# Fitting a helical binder onto a greasy, charge-edged helical surface

How do you hold on to a surface that is mostly grease, but has charges scattered along its edge? That is the problem here. The target is an ArnR1-like winged helix-turn-helix domain-containing protein from the Asgard group, and the site is built from its helices plus some loop residues. A binder needs hydrophobic side chains that fit the greasy part, and polar or charged ones that can live beside the edge. Everything we look at, structures and binding effects alike, is computed and not measured, so whether any of these designs really binds is unknown.

Target sequence: MRQRRTPQMCIEEFFTLLKEKGPQSIQNICKELGFGWEQLDSYIQLIKYIQDNPLLVDKKIGDRTRIIYLEKKD

Starting binder, a 90-residue minibinder: QKKLSEEEVEKAAEKSIEKFKKLAKDALSEEEMEKIIEMLKEVFREALKNPEKAKKLLKKAIKAAESVSKGNEKIVIFVYIAVIILLNLQ

On the target, the greasy residues include Ile11, Phe15, Leu46, Ile47, Ile50 and Leu55. Around them sit Glu12, Lys19 and Asp52, with Pro7 and Tyr49 also in play. Both chains have a Lys19, so listen for whose it is. Our first parent is the starting design, and the model finds no reliable placement for it on the target.

## The binder's first and last helices

Take K19Y on the binder's first helix together with I85L on its last. The pair likely makes a looser binder than the parent. With no trustworthy placement before or after, no contact can explain this. Tyrosine does give up lysine's positive charge, which may matter at a site containing Asp52. The parent stays.

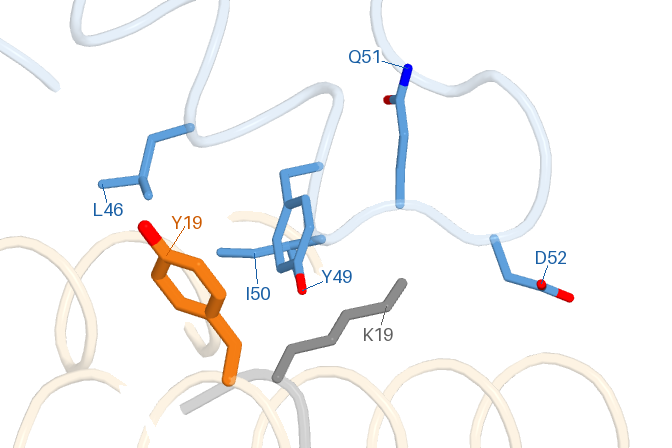
Close-up of K19Y, with the old side chain in gray, the new one in orange and the target's Leu46, Tyr49, Ile50, Gln51 and Asp52 in blue. The close-ups each come from a single predicted structure, whose polar contacts are dashed; the text goes by what most predictions agree on, which may be fewer bonds.

Next, K22Q on the first helix and F78W on the last. If both were made, binding would probably be compromised. One mutation removes a charge and the other enlarges an aromatic ring, but neither version has a dependable placement, so the cause stays open. We keep the parent.

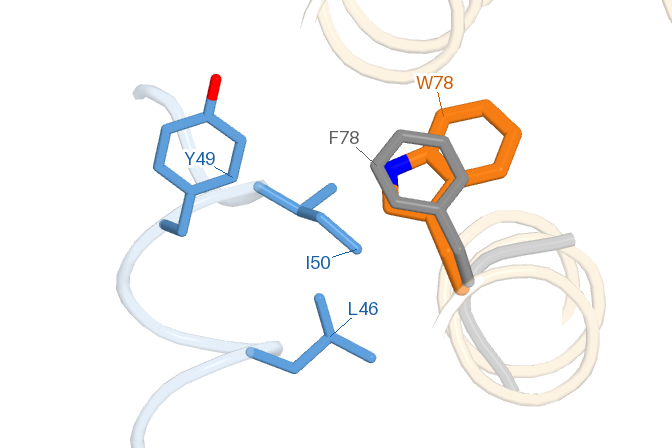
Close-up of F78W, with the target's Leu46, Tyr49 and Ile50.

Now I77M with Y80G, both on the last helix. We evaluate the pair, and this variant is predicted to bind about as strongly as the parent. Glycine removes a whole aromatic side chain, yet without a reliable placement we can't say what tyrosine was doing there. The parent carries on unchanged.

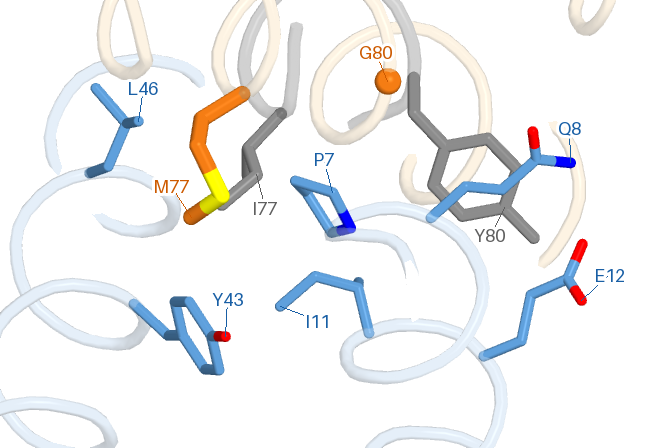
Close-up of I77M and Y80G, with the target's Pro7, Gln8, Ile11, Glu12, Tyr43 and Leu46.

The next variant combines E66D on the third helix with I81Y on the last. Taken together, they appear to disfavor binding in the model. Tyrosine is larger than isoleucine and brings a polar hydroxyl, which may suit a greasy site poorly, but no settled contacts back that up. The parent remains.

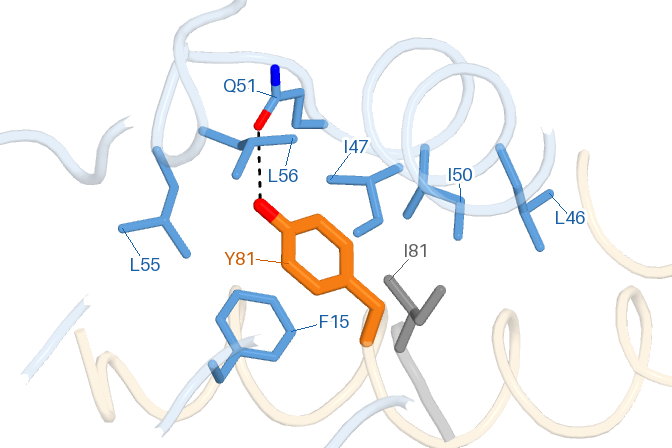
Close-up of I81Y, with the target's Phe15, Leu46, Ile47, Ile50, Gln51, Leu55 and Leu56.

## Around Glu12, Phe15 and Pro7

Further along the last helix, consider I84K and N88M. Against the parent, this pair likely wins on binding. Now there are contacts to read: the binder's Lys84 forms a salt bridge with the target's Glu12 and lies against Phe15, while Met88 rests on Phe15, Leu55 and Leu70. Opposite charges meet, and a greasy side chain replaces a polar one beside greasy neighbors. That plausibly helps, though we can't divide the credit. This variant becomes the parent.

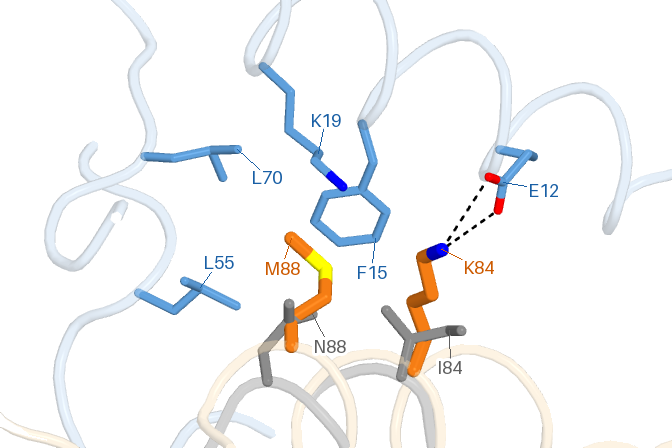
Close-up of N88M and I84K, with the target's Glu12, Phe15, Lys19, Leu55 and Leu70.

L23F on the first helix comes with E73D on the last. Binding after both is predicted to be better than that of the parent. Leu23 only grazed the target's Leu46; Phe23 sits firmly against it, probably because the ring is larger. Residue 73 touches Pro7 before and after. Elsewhere, the binder's Lys19 now reaches Ile50 and its Phe78 reaches Leu46. The two mutations were never separated, but both carry forward.

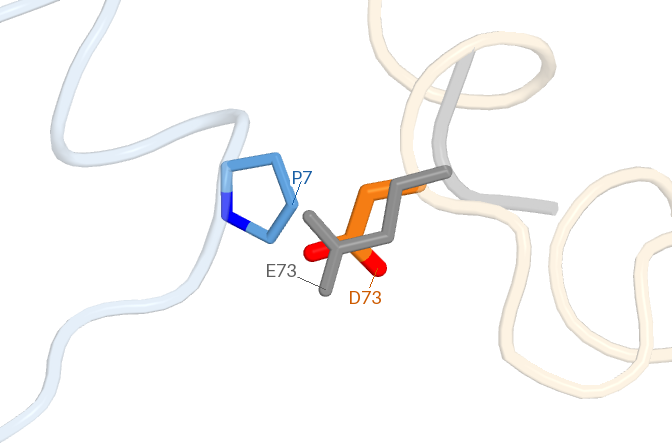
Close-up of E73D, with the target's Pro7.

What about V76L and K84V? This pair likely makes the binder looser than the parent. Val76 had only a light touch on the target's Gln8, and Leu76 has no lasting contact. Val84 keeps Phe15 but can't form the salt bridge with Glu12, and the binder's Tyr80 also loses its hydrogen bond to Glu12. Losing those polar links is a reasonable suspect, not a proven one. The parent stays.

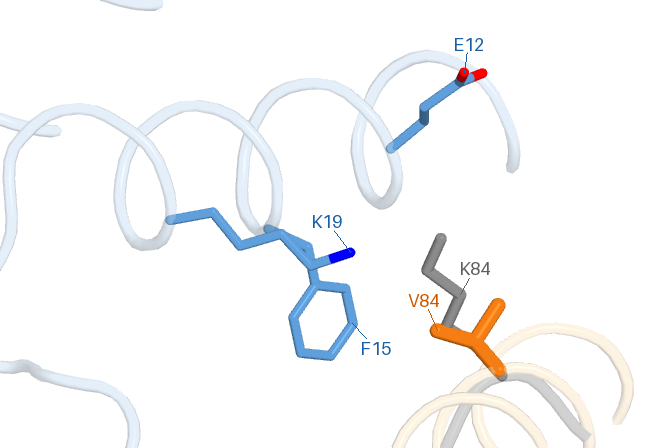
Close-up of K84V, with the target's Glu12, Phe15 and Lys19.

## Position 81 and the first helix

Here is a single mutation, I81L. If it were made, binding would probably be improved. Ile81 already lies against the target's Ile11, Leu46, Ile47 and Ile50; Leu81 keeps all four and adds Phe15. The two side chains are equally greasy, so the likely benefit is leucine's different shape. The binder's Ile85 also picks up Ile47. Leu81 goes into the new parent.

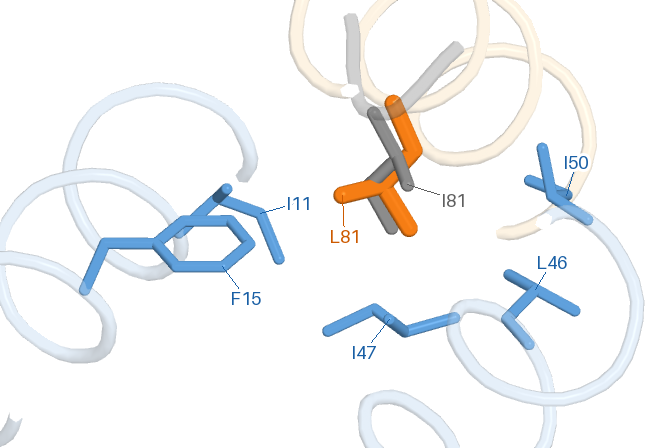
Close-up of I81L, with the target's Ile11, Phe15, Leu46, Ile47 and Ile50.

Q1Y, in the binder's leading loop, is joined by F78I. We evaluate them, and this variant is predicted to bind more weakly than the parent. Gln1 brushed the target's Lys73 and Asp74, while Tyr1 holds nothing steadily. Ile78 gives up Tyr49 but gains Leu46 and keeps Ile50. Several contacts appear elsewhere, including one from Phe23 to Tyr49, so the contacts don't really explain the loss. The parent holds.

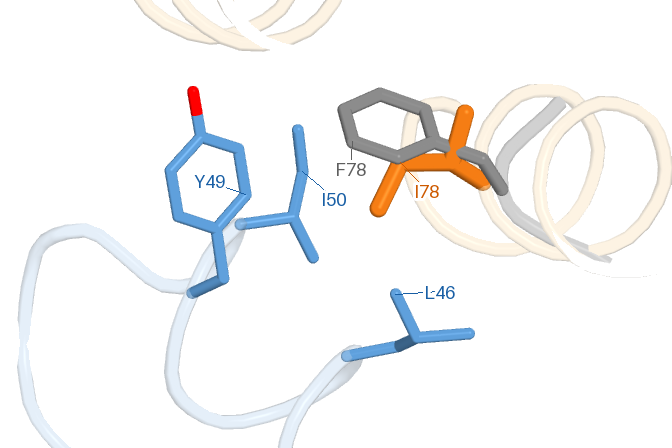
Close-up of F78I, with the target's Leu46, Tyr49 and Ile50.

Now E66K on the third helix, plus L81F. Taken together, they appear to disfavor binding strongly in the model. Glu66 had only a faint touch on the target's Gln8. Leu81 had the five greasy contacts we just met, and with Phe81 the placement is no longer reliable. A bulky ring may not fit where leucine does, although E66K changed as well. We return to the parent.

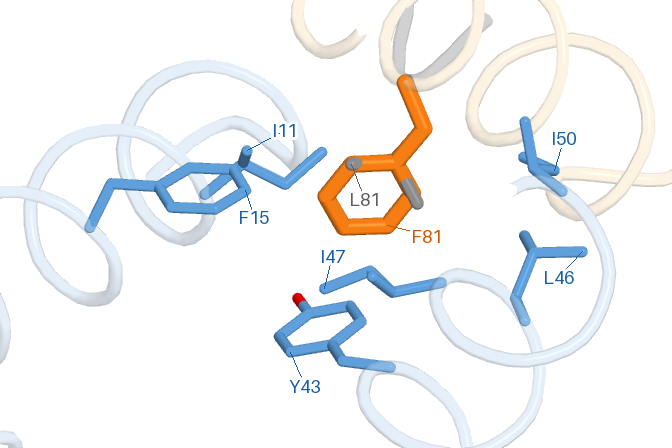
Close-up of L81F, with the target's Ile11, Phe15, Tyr43, Leu46, Ile47 and Ile50.

Next come I77A and K84I. Against the parent, they likely tie on binding. Ile77 rests on the target's Pro7, Ile11, Tyr43 and Leu46, and Ala77, being much smaller, keeps only light touches. Ile84 keeps Phe15 and loses the salt bridge with Glu12, but it also removes a positive charge from near the target's Lys19. Val76 gains Pro7. Gains and losses may cancel, and the pair can't tell us how. The parent is unchanged.

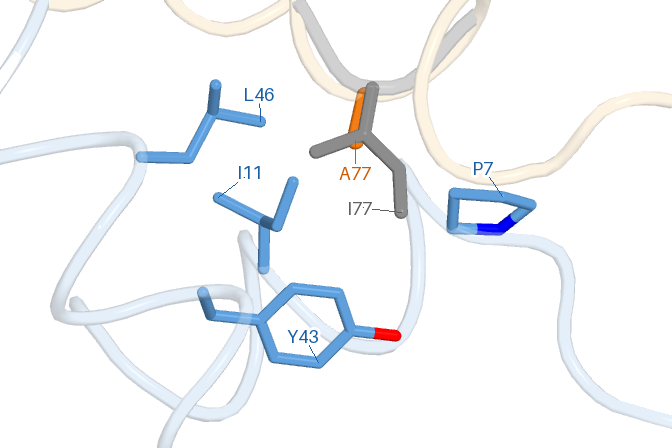
Close-up of I77A, with the target's Pro7, Ile11, Tyr43 and Leu46.

Consider K19E with L81S. Binding after this pair is predicted to be far worse than that of the parent. The binder's Lys19 lies on Tyr49 and Ile50 and hydrogen-bonds to the backbone of both, while Leu81 fills its greasy spot. With Glu19 and Ser81, no reliable placement survives. A reversed charge and a small polar group are both plausible culprits. Neither is kept.

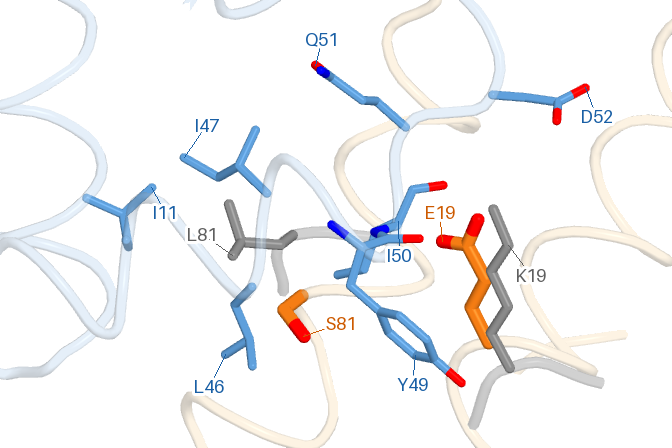
Close-up of L81S and K19E, the variant laid onto the earlier design's pose, with the target's Ile11, Leu46, Ile47, Tyr49, Ile50, Gln51 and Asp52.

## The far end of the last helix

K84I returns, this time with M88F. The pair likely makes the binder much looser than the parent. Met88 sat on the target's Phe15 and Leu55; Phe88 merely grazes the target's Lys19, and Ile84 holds nothing steadily. The stiffer, bulkier ring may fit badly, but K84I is in the mix too. The parent stays.

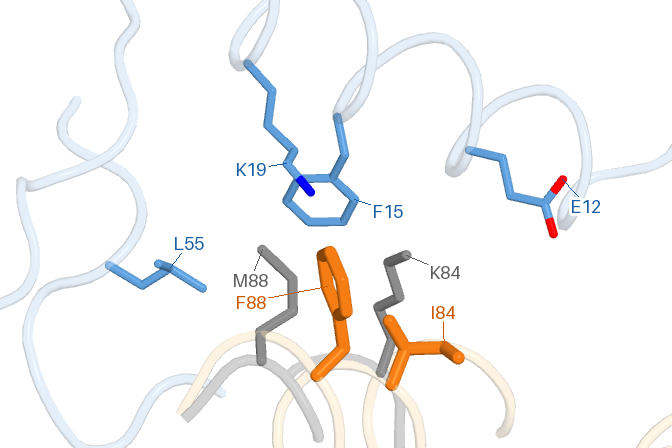
Close-up of M88F and K84I, with the target's Glu12, Phe15, Lys19 and Leu55.

Y80Q and I85E sit on the same helix. If both were made, binding would probably be badly compromised. Tyr80 lies on the target's Gln8, Ile11 and Glu12 and hydrogen-bonds to Glu12; Ile85 lies on Ile47, Ile50, Gln51 and Leu55. Afterwards, the placement can't be trusted. Putting a charge among those greasy residues is a likely problem, though Y80Q may share the blame. Both are dropped.

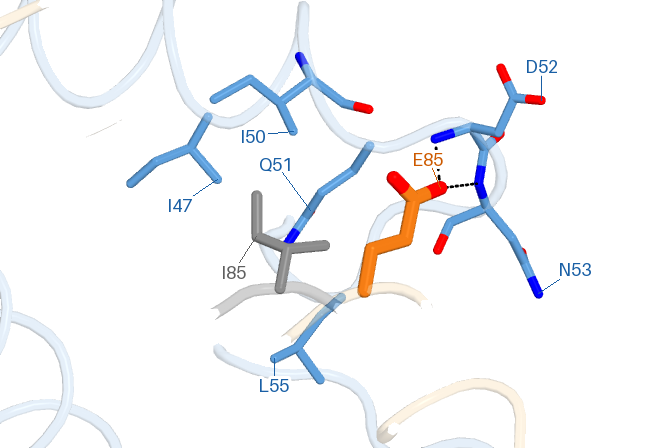
Close-up of I85E, with the target's Ile47, Ile50, Gln51, Asp52, Asn53 and Leu55.

V79A is a lone mutation on that helix. We evaluate it, and this variant is predicted to bind about as strongly as the parent. Neither Val79 nor Ala79 has a steady contact with the target, so trimming the side chain probably costs nothing there. The parent continues as it was.

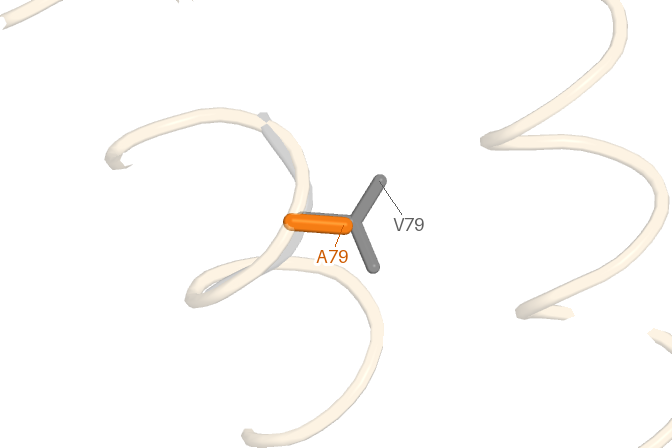
Close-up of V79A, where no target residue is close enough to be drawn.

## Position 81 among its neighbors

L81T now comes alone. Taken on its own, it appears to disfavor binding strongly in the model. Of leucine's five partners, only the target's Ile50 remains, and the binder's Tyr80 loses its contact with Glu12. Threonine is smaller and carries a hydroxyl, so it probably fills this greasy spot poorly. Leu81 stays.

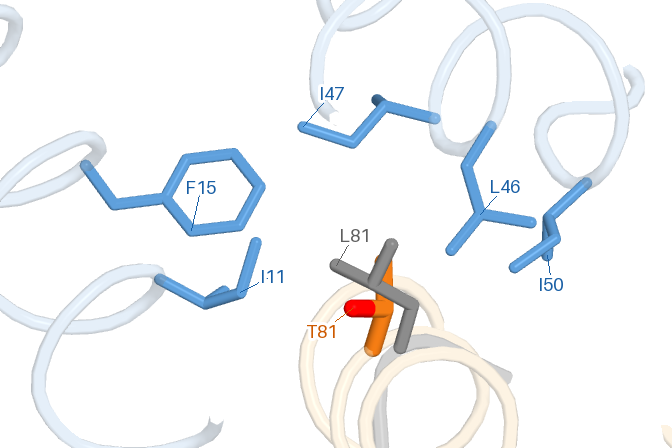
Close-up of L81T, with the target's Ile11, Phe15, Leu46, Ile47 and Ile50.

The same L81T appears with K74R, a swap of one positive side chain for another. Against the parent, the pair likely loses on binding. Lys74 barely met the target's Leu46, and Arg74 doesn't meet it steadily. Thr81 keeps Ile47 and Ile50 but misses Ile11, Phe15 and Leu46, a likely cost. The parent remains.

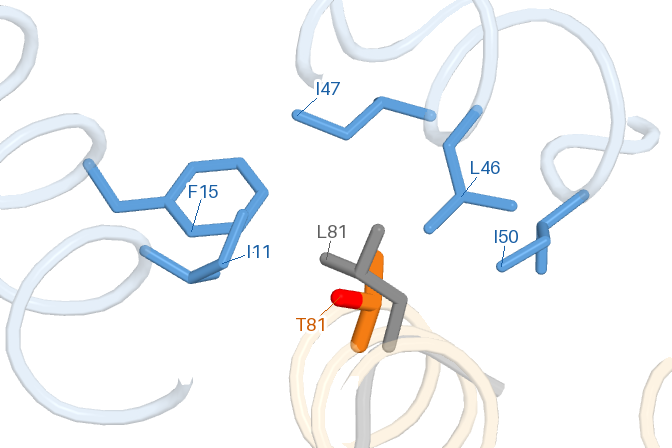
Close-up of L81T in the variant that also carries K74R, with the target's Ile11, Phe15, Leu46, Ile47 and Ile50.

M39E on the second helix is paired with I77A. Binding after both is predicted to be better than that of the parent. Yet residue 39 has no steady target contact in either form, Ala77 touches its partners only lightly, and Leu81 loses Ile50. The one gain is Val76 against Pro7. These contacts don't account for the result, so we leave the cause open. Both mutations enter the new parent.

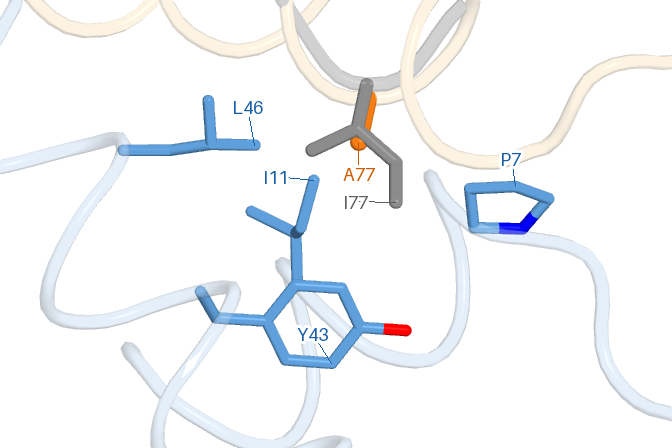
Close-up of I77A in the variant that also carries M39E, with the target's Pro7, Ile11, Tyr43 and Leu46.

F44R, also on the second helix, comes with L81T. The pair likely makes a much looser binder than the parent. Residue 44 has no steady target contact before or after. Thr81 loses Ile11, Phe15 and Leu46, while Val76 lets go of Pro7 and Ile85 of Ile47. Losing greasy contact is again the plausible reason, though F44R could contribute. The parent stands.

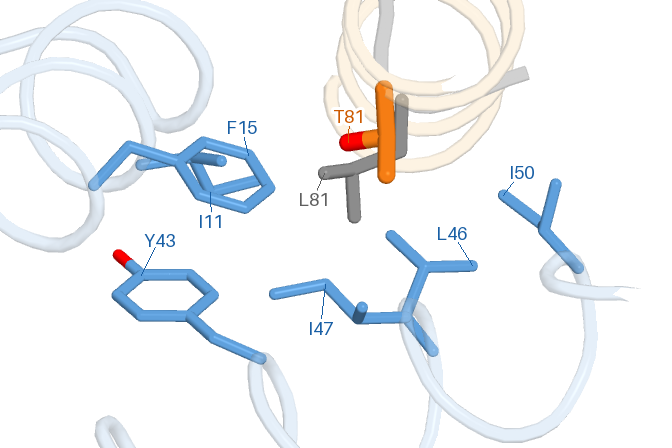
Close-up of L81T in the variant that also carries F44R, with the target's Ile11, Phe15, Tyr43, Leu46, Ile47 and Ile50.

That leaves the M39E and I77A variant as the best design overall. It is predicted to bind far better than the starting design, and its modelled interface is confident.

Final binder: QKKLSEEEVEKAAEKSIEKFKKFAKDALSEEEMEKIIEELKEVFREALKNPEKAKKLLKKAIKAAESVSKGNDKIVAFVYLAVKILLMLQ

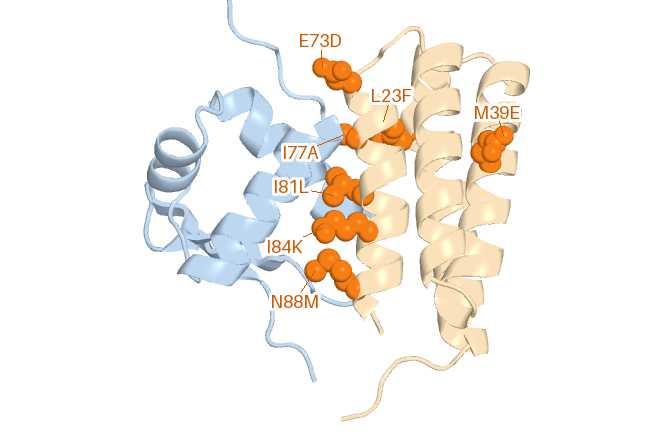
The whole final complex, with the target in pale blue, the binder in pale orange, and the side chains that differ from the start as orange spheres.

## What this target wants from a binder

The predictions favor a greasy last helix, with leucine at position 81 as its centerpiece. Leu81 meets the target's Ile11, Phe15, Leu46 and Ile47. Threonine there is predicted to be costly even on its own; tyrosine, phenylalanine and serine also fared worse, but always with a second mutation.

Around it, the model favors Ile85 against Ile47, Ile50 and Leu55, and Met88 against Phe15 and Leu55. Avoid a charge at 85 and be wary of a bulky ring at 88, remembering that both warnings come from pairs. Phe78 lies on Tyr49 and Ile50, and Phe23 on Leu46, so aromatic side chains look suitable at both. Position 77 seems to tolerate a small side chain.

At the edge, the binder's Lys19 pairs with Asp52 and hydrogen-bonds to the backbone of Tyr49 and Ile50; Lys15 also pairs with Asp52, though it was never varied. Keeping a positive charge at 19 looks wise. Tyr80 hydrogen-bonds to Glu12, and Lys84 forms a salt bridge with it, but Lys84 also sits near the target's own Lys19, and its replacements gave mixed results. So the predictions favor grease in the middle, sized to fit, and charges at the edge only where an opposite charge awaits them.